# Side-chain replacements in an antibody Fv against a Deinococcus DUF3006 protein

The target is a DUF3006 domain-containing protein from Deinococcus: MKEVAHPGPQGERWTVDAVEDSPLGPVVRLEREDGRTFTLPLHALPEGLREGDILAVQEGPDGVSTRLLPEETEARRAAAQARLDALNSQDLDDGEITL

The starting Fv, with heavy (H:) and light (L:) chains each numbered sequentially: VH: EVQLVESGGGLVQPGGSLRLSCAASGFTFSPFIMNWVRQAPGKGLEWVGEIGLPQRGSTTHYAESVKGRFTISRDDSKNSLYLQMNSLKTEDTAVYYCARTDPFSPFLSSASVRLDPWGQGTTVTVSS VL: DIVMTQTPLSLSVTPGQPASISCKSSQSFLEDQGIPFFNWVLQKPGQSPQRLIYEASNKSSGVPDRFSGSGSGTDFTLKISRVEAEDVGVYYCMQWFYRFTFGQGTKLEIK

This is the structural model for those sequences.
């Protein structure tokens, strides 16, 4: 038997990269914490998924559970927006040179 | 020892109704997509329909041949799956099996427990 | 919709000889993972279907070593290195990524 890492008691986080139509029906592309991506059918995942959402994934004695983490998702979105805002301000300052 | 036991089959006339049950032991239903599959006499296996995870509102999907006539439901507190069959046709004559799907198995470490035995099936005969 | 096409639909094999069954899917359903949602199922005469091979290449408990599964993408193969009398039955390929889709079945008989 190959040894495969388990999410553990506190679980793992997956990020929703995309929700797409496909010949197989609607699918969701997911990214694990290690950066590897994979695809699951939408019907295997919680309702209301959007790109950028974070899922808590936990393997227990009764199987795998998933749930959306809306507070963590919003925190990540806010941090990403703040970083973009900072970069845009730096670009404007760089463009002020005259002579 | 994962087991699935189908019951409720019998003889019924065209246009009649029948309700099948599937009871699970050795595992809990709630994390699995559940399916009905049938096999007409002398024919291959045919998917009938599925019922999704509770976190997806237990949504159902059906093969075109049964849509509008068959209804799948689940009772996770009893580890039980149901198939309500209405407006039965002779073409619905088959052995009916239930089966589970675990879409996470290839990606997460999980023992061969995700690999379900098929039950004995329950026979439905629709004949005038 | 995924269509699973098995070839051949019937095999007649002398005991001790190899057998090979091919299954093609109309659509790849896990190519970027390398581990397909693909099983082989055996239905022996008068019995319920039984899972034989899961995830394309893993033998279920109690399945003899003479059985092997392989393949990826859209092309999958079941091989029996030396057919025995108890191997008679109908072999089905199936996918379970999105609903269940079955091949037509391959009936294996002894010559």
């Amino acid at each position: 038997m190959k040894e495969v890492a388990h999410p553990g008691p506190q679980g793992e986080r997956w990020t929703v990269d995309a929700v797409e139509d496909s010949p197989l029906g609607p699918v969701v592309r997911l990214e694990r914490e290690d950066g590897r991506t994979f695809t699951l059918p939408l019907h295997a995942l919680p309702e209301g998924l959007r790109e950028g959402d974070i899922l808590a994934v936990q393997e227990g004695p009764d199987g795998v559970s998933t749930r959306l983490l809306p507070e963590e998702t919003e925190a990540r979105r806010a941090a990403a927006q703040a970083r973009l805002d900072a970069l845009n301000s730096q670009d404007l300052d760089d463009g002020e040179i005259t002579l | 020892e994962v087991q699935l036991v189908e019951s409720g089959g019998g003889l019924v006339q065209p246009g009649g109704s029948l309700r099948l049950s599937c009871a699970a032991s050795g595992f809990t239903f709630s994390p699995f997509i559940m399916n009905w599959v049938r096999q007409a006499p002398g024919k291959g296996l045919e998917w009938v329909g599925e019922i999704g995870l509770p976190q997806r509102g237990s949504t159902t999907h059906y093969a075109e041949s049964v849509k509008g006539r068959f209804t799948i439901s689940r009772d996770d507190s009893k580890n039980s799956l149901y198939l309500q069959m209405n407006s039965l046709k002779t073409e619905d004559t088959a052995v009916y099996y239930c089966a589970r799907t675990d879409p996470f198995s290839p990606f997460l470490s999980s023992a061969s427990v995700r690999l379900d035995p098929w039950g004995q099936g329950t026979t439905v005969t629709v004949s005038s | 919709d995924i269509v699973m096409t098995q070839t051949p639909l019937s095999l007649s094999v002398t005991p001790g000889q190899p057998a090979s069954i091919s299954c093609k899917s109309s659509q790849s359903f896990l190519e970027d993972q390398g581990i397909p949602f693909f099983n082989w199922v055996l239905q022996k005469p008068g019995q319920s279907p039984q899972r034989l091979i899961y995830e394309a290449s893993n033998k279920s408990s109690g399945v003899p070593d003479r059985f092997s599964g392989s393949g990826s993408g859209t092309d999958f193969t079941l091989k029996i290195s030396r057919v025995e009398a108890e191997d008679v039955g109908v072999y089905y390929c199936m996918q379970w990524f999105y609903r269940f889709t079955f091949g037509q079945g391959t009936k294996l008989e002894i010559k």

All structures and binding effects described here are computed predictions, not measurements.

## 1. L:p.Tyr98Met

L:p.Tyr98Met, in CDR-L3, is predicted to strengthen binding and becomes the incumbent. The tyrosine rests against target Leu24 and Gly25; methionine keeps both and also reaches Pro41, perhaps because its flexible chain follows this surface more closely. Elsewhere, L:Gln33 gains a hydrogen bond to target Thr39, while L:Gln27 leaves target Leu24.

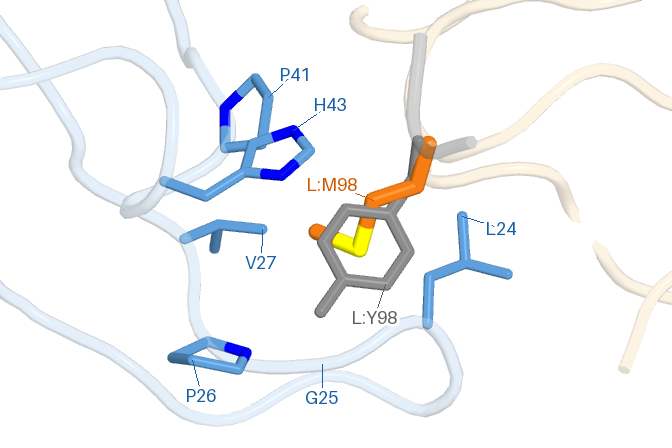
L:p.Tyr98Met, with the old side chain gray, the new one orange, and target residues including Leu24, Gly25 and Pro41 blue. These views use one predicted model apiece and draw its polar contacts as dashes; the text goes by what most predictions agree on, which may be fewer bonds.

## 2. H:p.Glu50Leu

With H:p.Glu50Leu in CDR-H2, predicted binding is far weaker. The glutamate hydrogen-bonds to target His43, which a leucine side chain cannot do. Losing that polar partner is a plausible cause, but the variant yields no reliable complex to inspect.

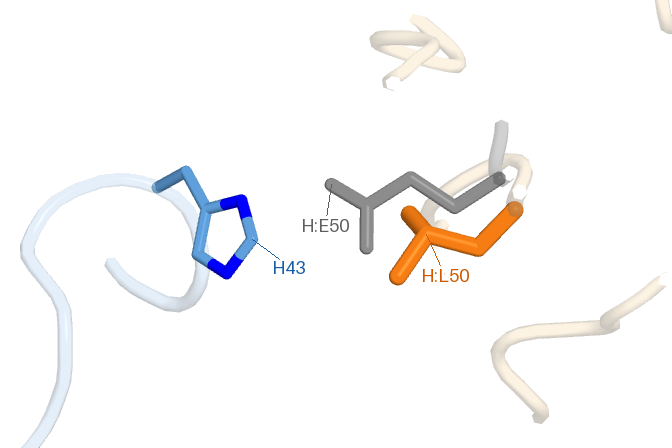
H:p.Glu50Leu beside target His43.

## 3. H:p.Phe104Val/H:p.Arg114Gln/L:p.Phe97Val

The combination H:p.Phe104Val/H:p.Arg114Gln/L:p.Phe97Val is predicted to weaken binding. In CDR-H3, H:Phe104 covers a largely hydrophobic target patch of Trp14, Leu40, Leu45, Val64 and Thr66, of which valine reaches only Trp14 and Val64. In CDR-L3, L:Phe97 lies across target Leu24, Val27, Thr39, Leu40 and Pro41, whereas valine merely grazes Leu24 and His43.

Neither side chain at H:114 holds a steady contact, so I suspect the lost rings, without being able to apportion the effect. New contacts from H:Gln55 to target Pro46 and Glu47 do not compensate.

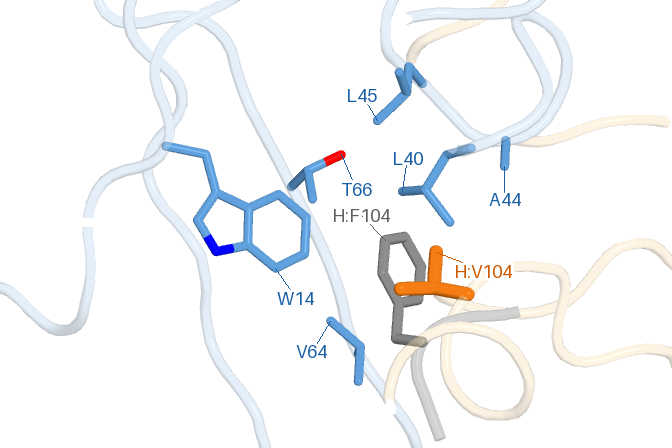
H:p.Phe104Val with target Trp14, Leu40, Leu45, Val64 and Thr66.

## 4. H:p.Thr28Val/H:p.Phe104His/H:p.Arg114Lys

For H:p.Thr28Val/H:p.Phe104His/H:p.Arg114Lys, predicted binding is much weaker, and the Fv cannot be placed with confidence. Valine removes the CDR-H1 hydroxyl that hydrogen-bonds to target Asp62, and histidine offers the Trp14 patch a more polar ring. Either could be costly. H:Arg114 has no stable target contact to lose.

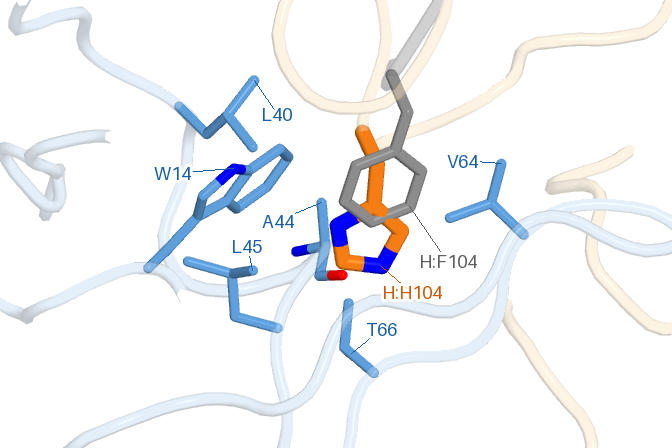
H:p.Phe104His among target Trp14, Leu40, Leu45 and Val64.

## 5. H:p.Glu50Leu/H:p.Pro103Ser/L:p.Gln33Tyr

Together, H:p.Glu50Leu/H:p.Pro103Ser/L:p.Gln33Tyr are predicted to weaken binding sharply, leaving no dependable pose. In the incumbent, H:Pro103 of CDR-H3 sits against target Ala44, and L:Gln33 of CDR-L1 hydrogen-bonds to target Thr39. Since H:p.Glu50Leu produces this outcome by itself, we learn little about its companions.

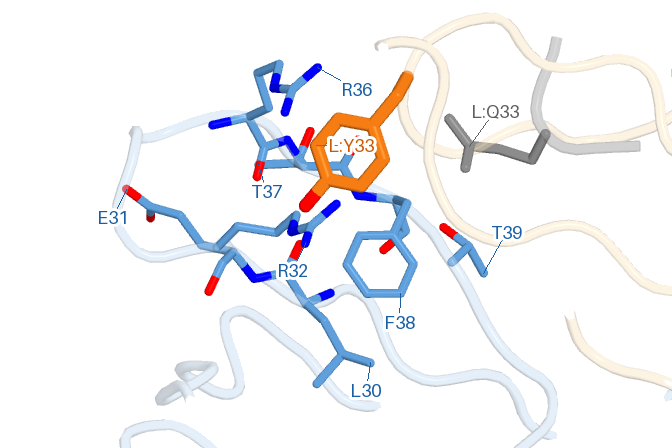
L:p.Gln33Tyr near target Thr37, Phe38 and Thr39.

## 6. L:p.Met98Phe

L:p.Met98Phe makes predicted binding far weaker. Methionine contacts target Leu24, Gly25 and Pro41, but with phenylalanine no convincing complex forms. A rigid ring may fit less well, yet the starting tyrosine is accommodated here, so the contacts do not explain a loss this large.

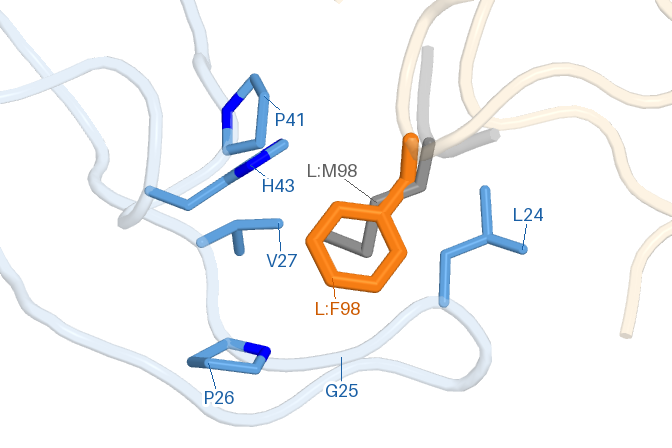
L:p.Met98Phe with target Leu24, Gly25 and Pro41.

## 7. H:p.Phe104Leu

On its own, H:p.Phe104Leu is predicted to weaken binding. Leucine retains target Trp14, Leu40 and Val64 but falls short of Leu45 and Thr66. Nearby H:Leu108 also loses target Trp14, although L:Gln33 picks up target Phe38. Hydrophobicity alone seems insufficient: the patch apparently needs the breadth of the phenyl ring too.

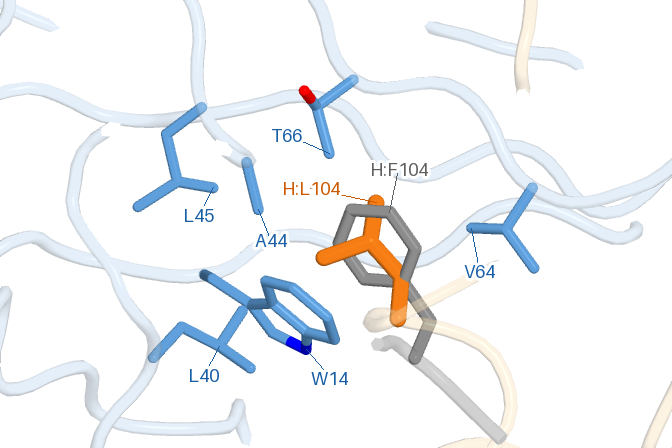
H:p.Phe104Leu against target Trp14, Leu40, Leu45, Val64 and Thr66.

## 8. H:p.Leu53Tyr/L:p.Phe37Tyr/L:p.Phe97Asn

With H:p.Leu53Tyr/L:p.Phe37Tyr/L:p.Phe97Asn, predicted binding is much weaker and the binding mode is uncertain. In the incumbent, H:Leu53 of CDR-H2 meets target Ala44, L:Phe37 of CDR-L1 meets target Leu40, and L:Phe97 covers the target surface around Val27 and Pro41. Each replacement brings a polar group to a mostly nonpolar contact, which may carry a desolvation cost, but none is tested alone.

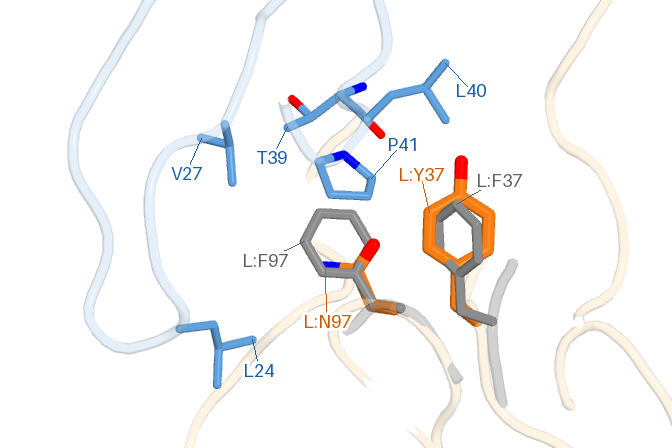
L:p.Phe37Tyr/L:p.Phe97Asn with target Val27, Thr39, Leu40 and Pro41.

## 9. L:p.Phe97Trp

The replacement L:p.Phe97Trp is predicted to weaken binding greatly, with no trustworthy pose. Phenylalanine fits against target Leu24, Val27 and the strand from Thr39 to Pro41, where the larger indole may lack room. Alongside the variants carrying valine and asparagine, this suggests a site selective for shape.

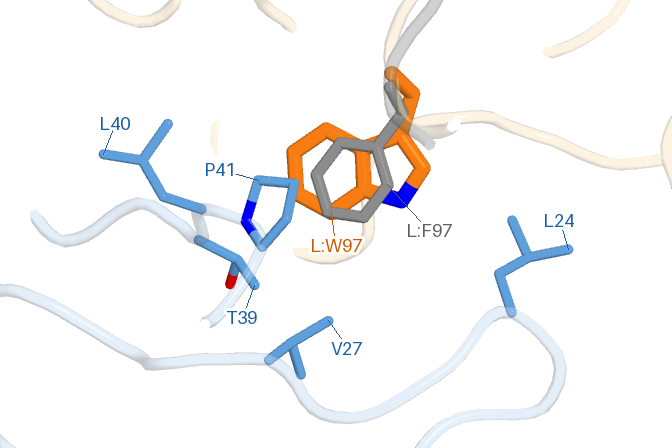
L:p.Phe97Trp beside target Leu24, Val27, Thr39, Leu40 and Pro41.

## 10. H:p.Pro31Leu

H:p.Pro31Leu, in CDR-H1, gives stronger predicted binding and is carried forward. Proline touches only target Gly63, while leucine extends along that strand to Val64 and Ser65. H:Phe32 now meets target Gly63, and H:Thr28 trades its hydrogen bond to target Asp62 for one between their backbones. L:Gln33 loses a hydrogen bond to target Thr39. The longer side chain and freer backbone probably help the loop settle against the strand.

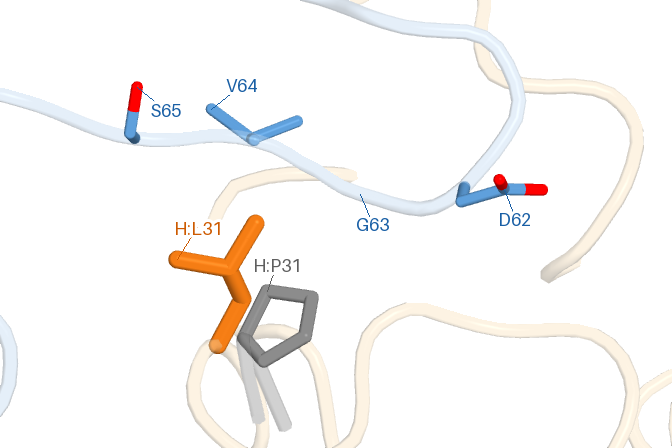
H:p.Pro31Leu along target Asp62, Gly63, Val64 and Ser65.

## 11. L:p.Gln33Thr

L:p.Gln33Thr leaves predicted binding essentially unchanged, so the incumbent stays. By now the glutamine only brushes target Thr39. Threonine sits more firmly against it, and L:Phe29 gains target Ser22, but these added contacts bring no evident benefit.

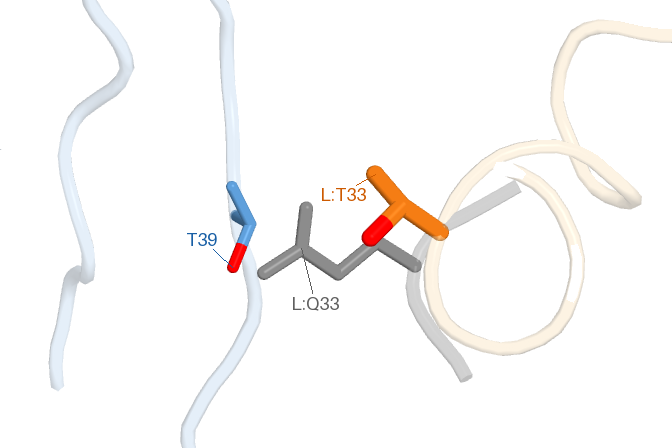
L:p.Gln33Thr next to target Thr39.

## 12. H:p.Arg56Asn/H:p.Gly57Ser/L:p.Gln33Thr

The variant H:p.Arg56Asn/H:p.Gly57Ser/L:p.Gln33Thr is predicted to strengthen binding, and all three replacements enter the incumbent. In CDR-H2, H:Arg56 lies against target His43 and Leu45 and hydrogen-bonds to the Leu45 backbone. Asparagine bonds to the backbones of both Leu42 and Leu45 while contacting His43 and Glu47. H:Ser57 adds a hydrogen bond to target Glu47, where glycine has no lasting contact.

Their neighbors engage too: H:Leu53 forms a main-chain hydrogen bond with target His43, and H:Gln55 bonds to the backbone of target Ala44 and contacts Leu45. L:Thr33 has no steady contact and is neutral alone, so the gain probably comes from the CDR-H2 pair, whose short polar side chains may let the loop approach the target backbone.

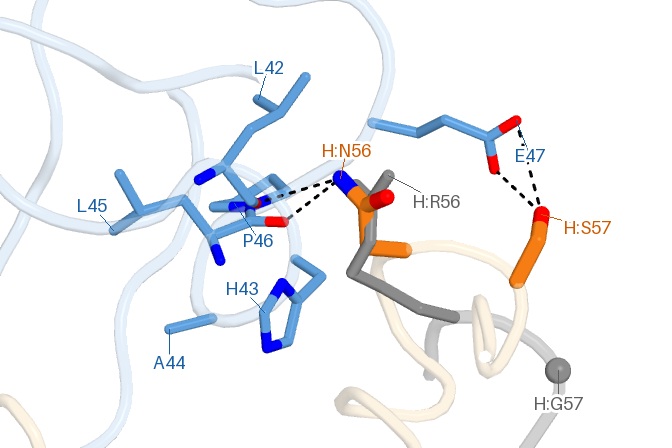
H:p.Arg56Asn/H:p.Gly57Ser with the target segment from Leu42 to Glu47.

## 13. H:p.Pro103Gly

After H:p.Pro103Gly, predicted binding is weaker. Proline nestles against target Pro41 and Ala44, and glycine holds neither. H:Phe104 also loses target Trp14 and Leu45, and H:Gln55 its bond to target Ala44, even as H:Phe107 gains packing with target Glu12, Trp14 and Arg32. I infer that proline both supplies contact surface and holds CDR-H3 in a shape that positions the neighboring ring.

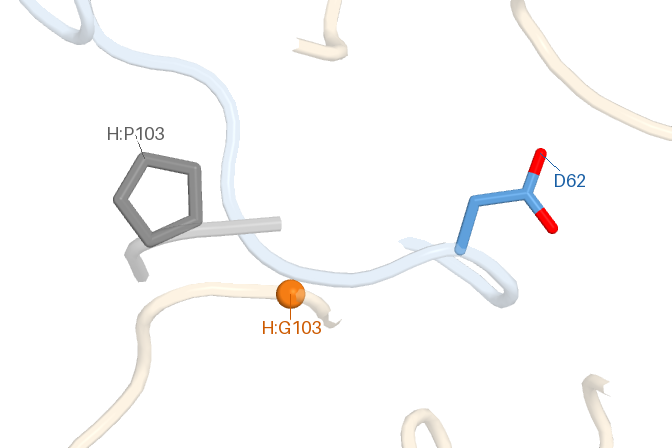
H:p.Pro103Gly, with target Asp62 drawn.

## 14. H:p.Asn56Asp/H:p.Phe104Leu/H:p.Ser109Thr

Combining H:p.Asn56Asp/H:p.Phe104Leu/H:p.Ser109Thr is predicted to weaken binding severely. Aspartate keeps only target His43 and loses the backbone hydrogen bonds, as expected if these need asparagine's amide as a donor. H:Gln55 loses its bond to target Ala44, and H:Leu104 again misses target Leu45 and Thr66.

In CDR-H3, H:Thr109 improves on serine's glancing contact, meeting target Val4 and Glu59 and bonding to the latter through its backbone. The drop exceeds that of variant 7, which points toward the aspartate without isolating it.

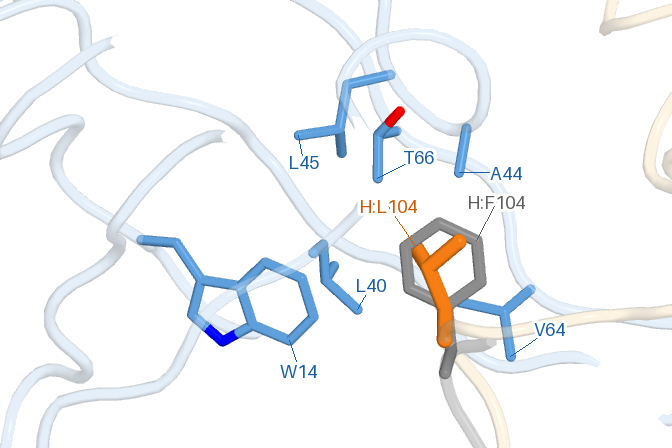
H:p.Phe104Leu amid target Trp14, Leu40, Leu45, Val64 and Thr66.

## 15. H:p.Ser110Gly

With H:p.Ser110Gly in CDR-H3, predicted binding is about the same, and the incumbent keeps serine. Serine scarcely reaches target Glu59, whereas glycine's backbone hydrogen-bonds to it. Competition from water or added loop flexibility may offset that bond.

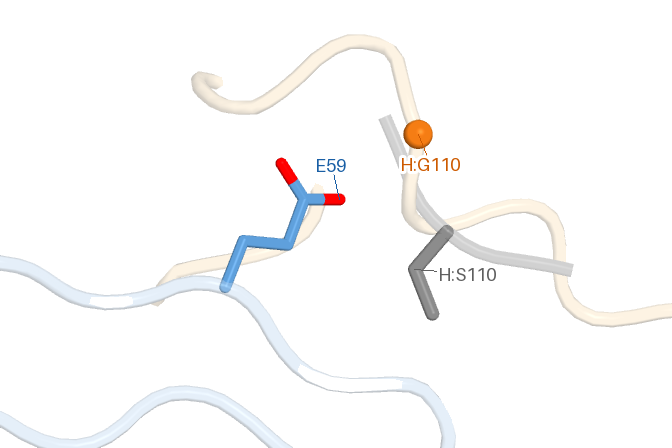
H:p.Ser110Gly beside target Glu59.

## 16. L:p.Arg99Tyr

L:p.Arg99Tyr, in CDR-L3, is predicted to weaken binding. Arginine lies along target Leu24 and hydrogen-bonds to its backbone, while tyrosine only skims it. H:Leu53 and H:Asn56 also lose bonds to the backbones of target His43 and Leu42, respectively, so the arginine may help seat the whole Fv. New interactions of H:Glu50, H:Ser110 and L:Phe29 with target His43, Glu59 and Leu24, in that order, do not make up the difference.

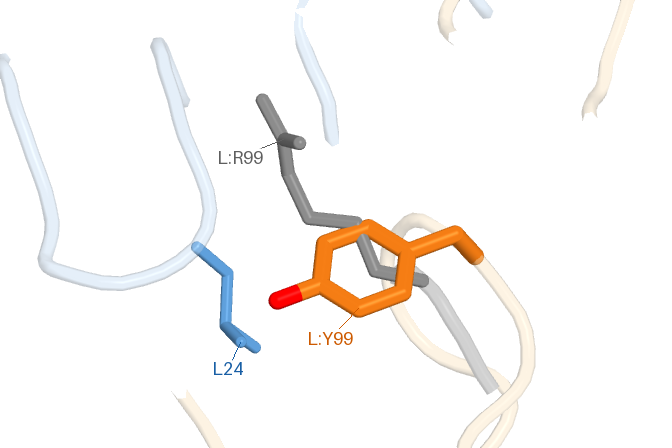
L:p.Arg99Tyr next to target Leu24.

## 17. H:p.Gly52Ser/H:p.Gln55Leu/H:p.Asn56Lys

For H:p.Gly52Ser/H:p.Gln55Leu/H:p.Asn56Lys, all in CDR-H2, predicted binding is far weaker and no well-defined complex emerges. Leucine cannot reproduce the side-chain hydrogen bonds from H:Gln55 to target Thr66 and the Ala44 backbone. Lysine replaces the compact amide that binds target Leu42 and Leu45, and serine adds bulk where H:Gly52 just reaches target His43. The loop's polar network is probably disrupted, though the individual contributions are unknown.

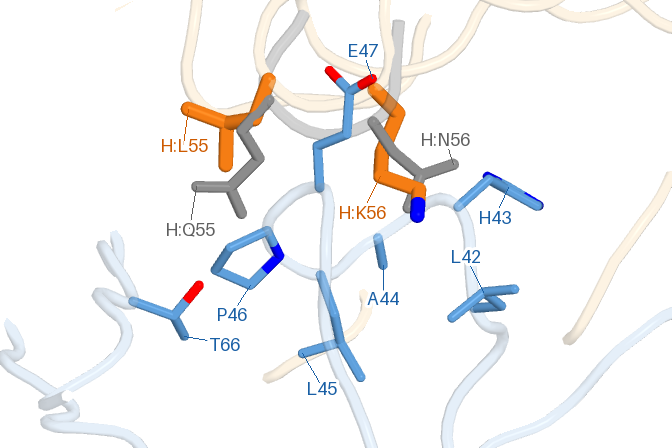
H:p.Gln55Leu/H:p.Asn56Lys with target Leu42 through Glu47 and Thr66.

## The final design and what the target wants

The best design is variant 12, which differs from the start by H:p.Pro31Leu/H:p.Arg56Asn/H:p.Gly57Ser/L:p.Gln33Thr/L:p.Tyr98Met. Its predicted binding is far stronger than that of the starting Fv, with moderate confidence in the modelled interface.

Its sequence is: VH: EVQLVESGGGLVQPGGSLRLSCAASGFTFSLFIMNWVRQAPGKGLEWVGEIGLPQNSSTTHYAESVKGRFTISRDDSKNSLYLQMNSLKTEDTAVYYCARTDPFSPFLSSASVRLDPWGQGTTVTVSS VL: DIVMTQTPLSLSVTPGQPASISCKSSQSFLEDTGIPFFNWVLQKPGQSPQRLIYEASNKSSGVPDRFSGSGSGTDFTLKISRVEAEDVGVYYCMQWFMRFTFGQGTKLEIK

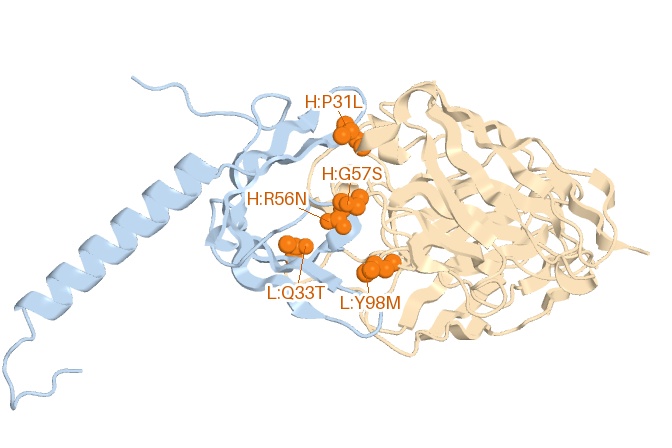
The final complex, with the target pale blue, the Fv pale orange, and side chains that differ from the start as orange spheres.

The predictions favor closely fitted nonpolar side chains at the heart of the interface: phenylalanine at H:104 over target Trp14, Leu40, Leu45 and Val64, proline beside it at H:103, and phenylalanine at L:97 against target Val27 and Thr39 to Pro41. Around these, they favor flexible methionine at L:98, reaching target Pro41, and leucine at H:31 along target Gly63 to Ser65.

At the target's accessible backbone, they favor hydrogen-bond donors. The amides of H:Gln55 and H:Asn56 engage the target stretch from Leu42 to Leu45, H:Ser57 meets target Glu47, and L:Arg99 holds the backbone of target Leu24. H:Glu50 is worth keeping over leucine, although its bond to target His43 is absent from the final model. L:33 and H:110 tolerate threonine and glycine, respectively, without predicted gain.

The predictions argue against shrinking H:Phe104, enlarging L:Phe97, putting glycine at H:103, or placing aromatic rings at L:98 and L:99. Less directly, the combined variants warn against small or polar substitutes for either central phenylalanine and against removing the CDR-H2 amides. Contacts gained elsewhere do not recover the predicted binding lost in those variants.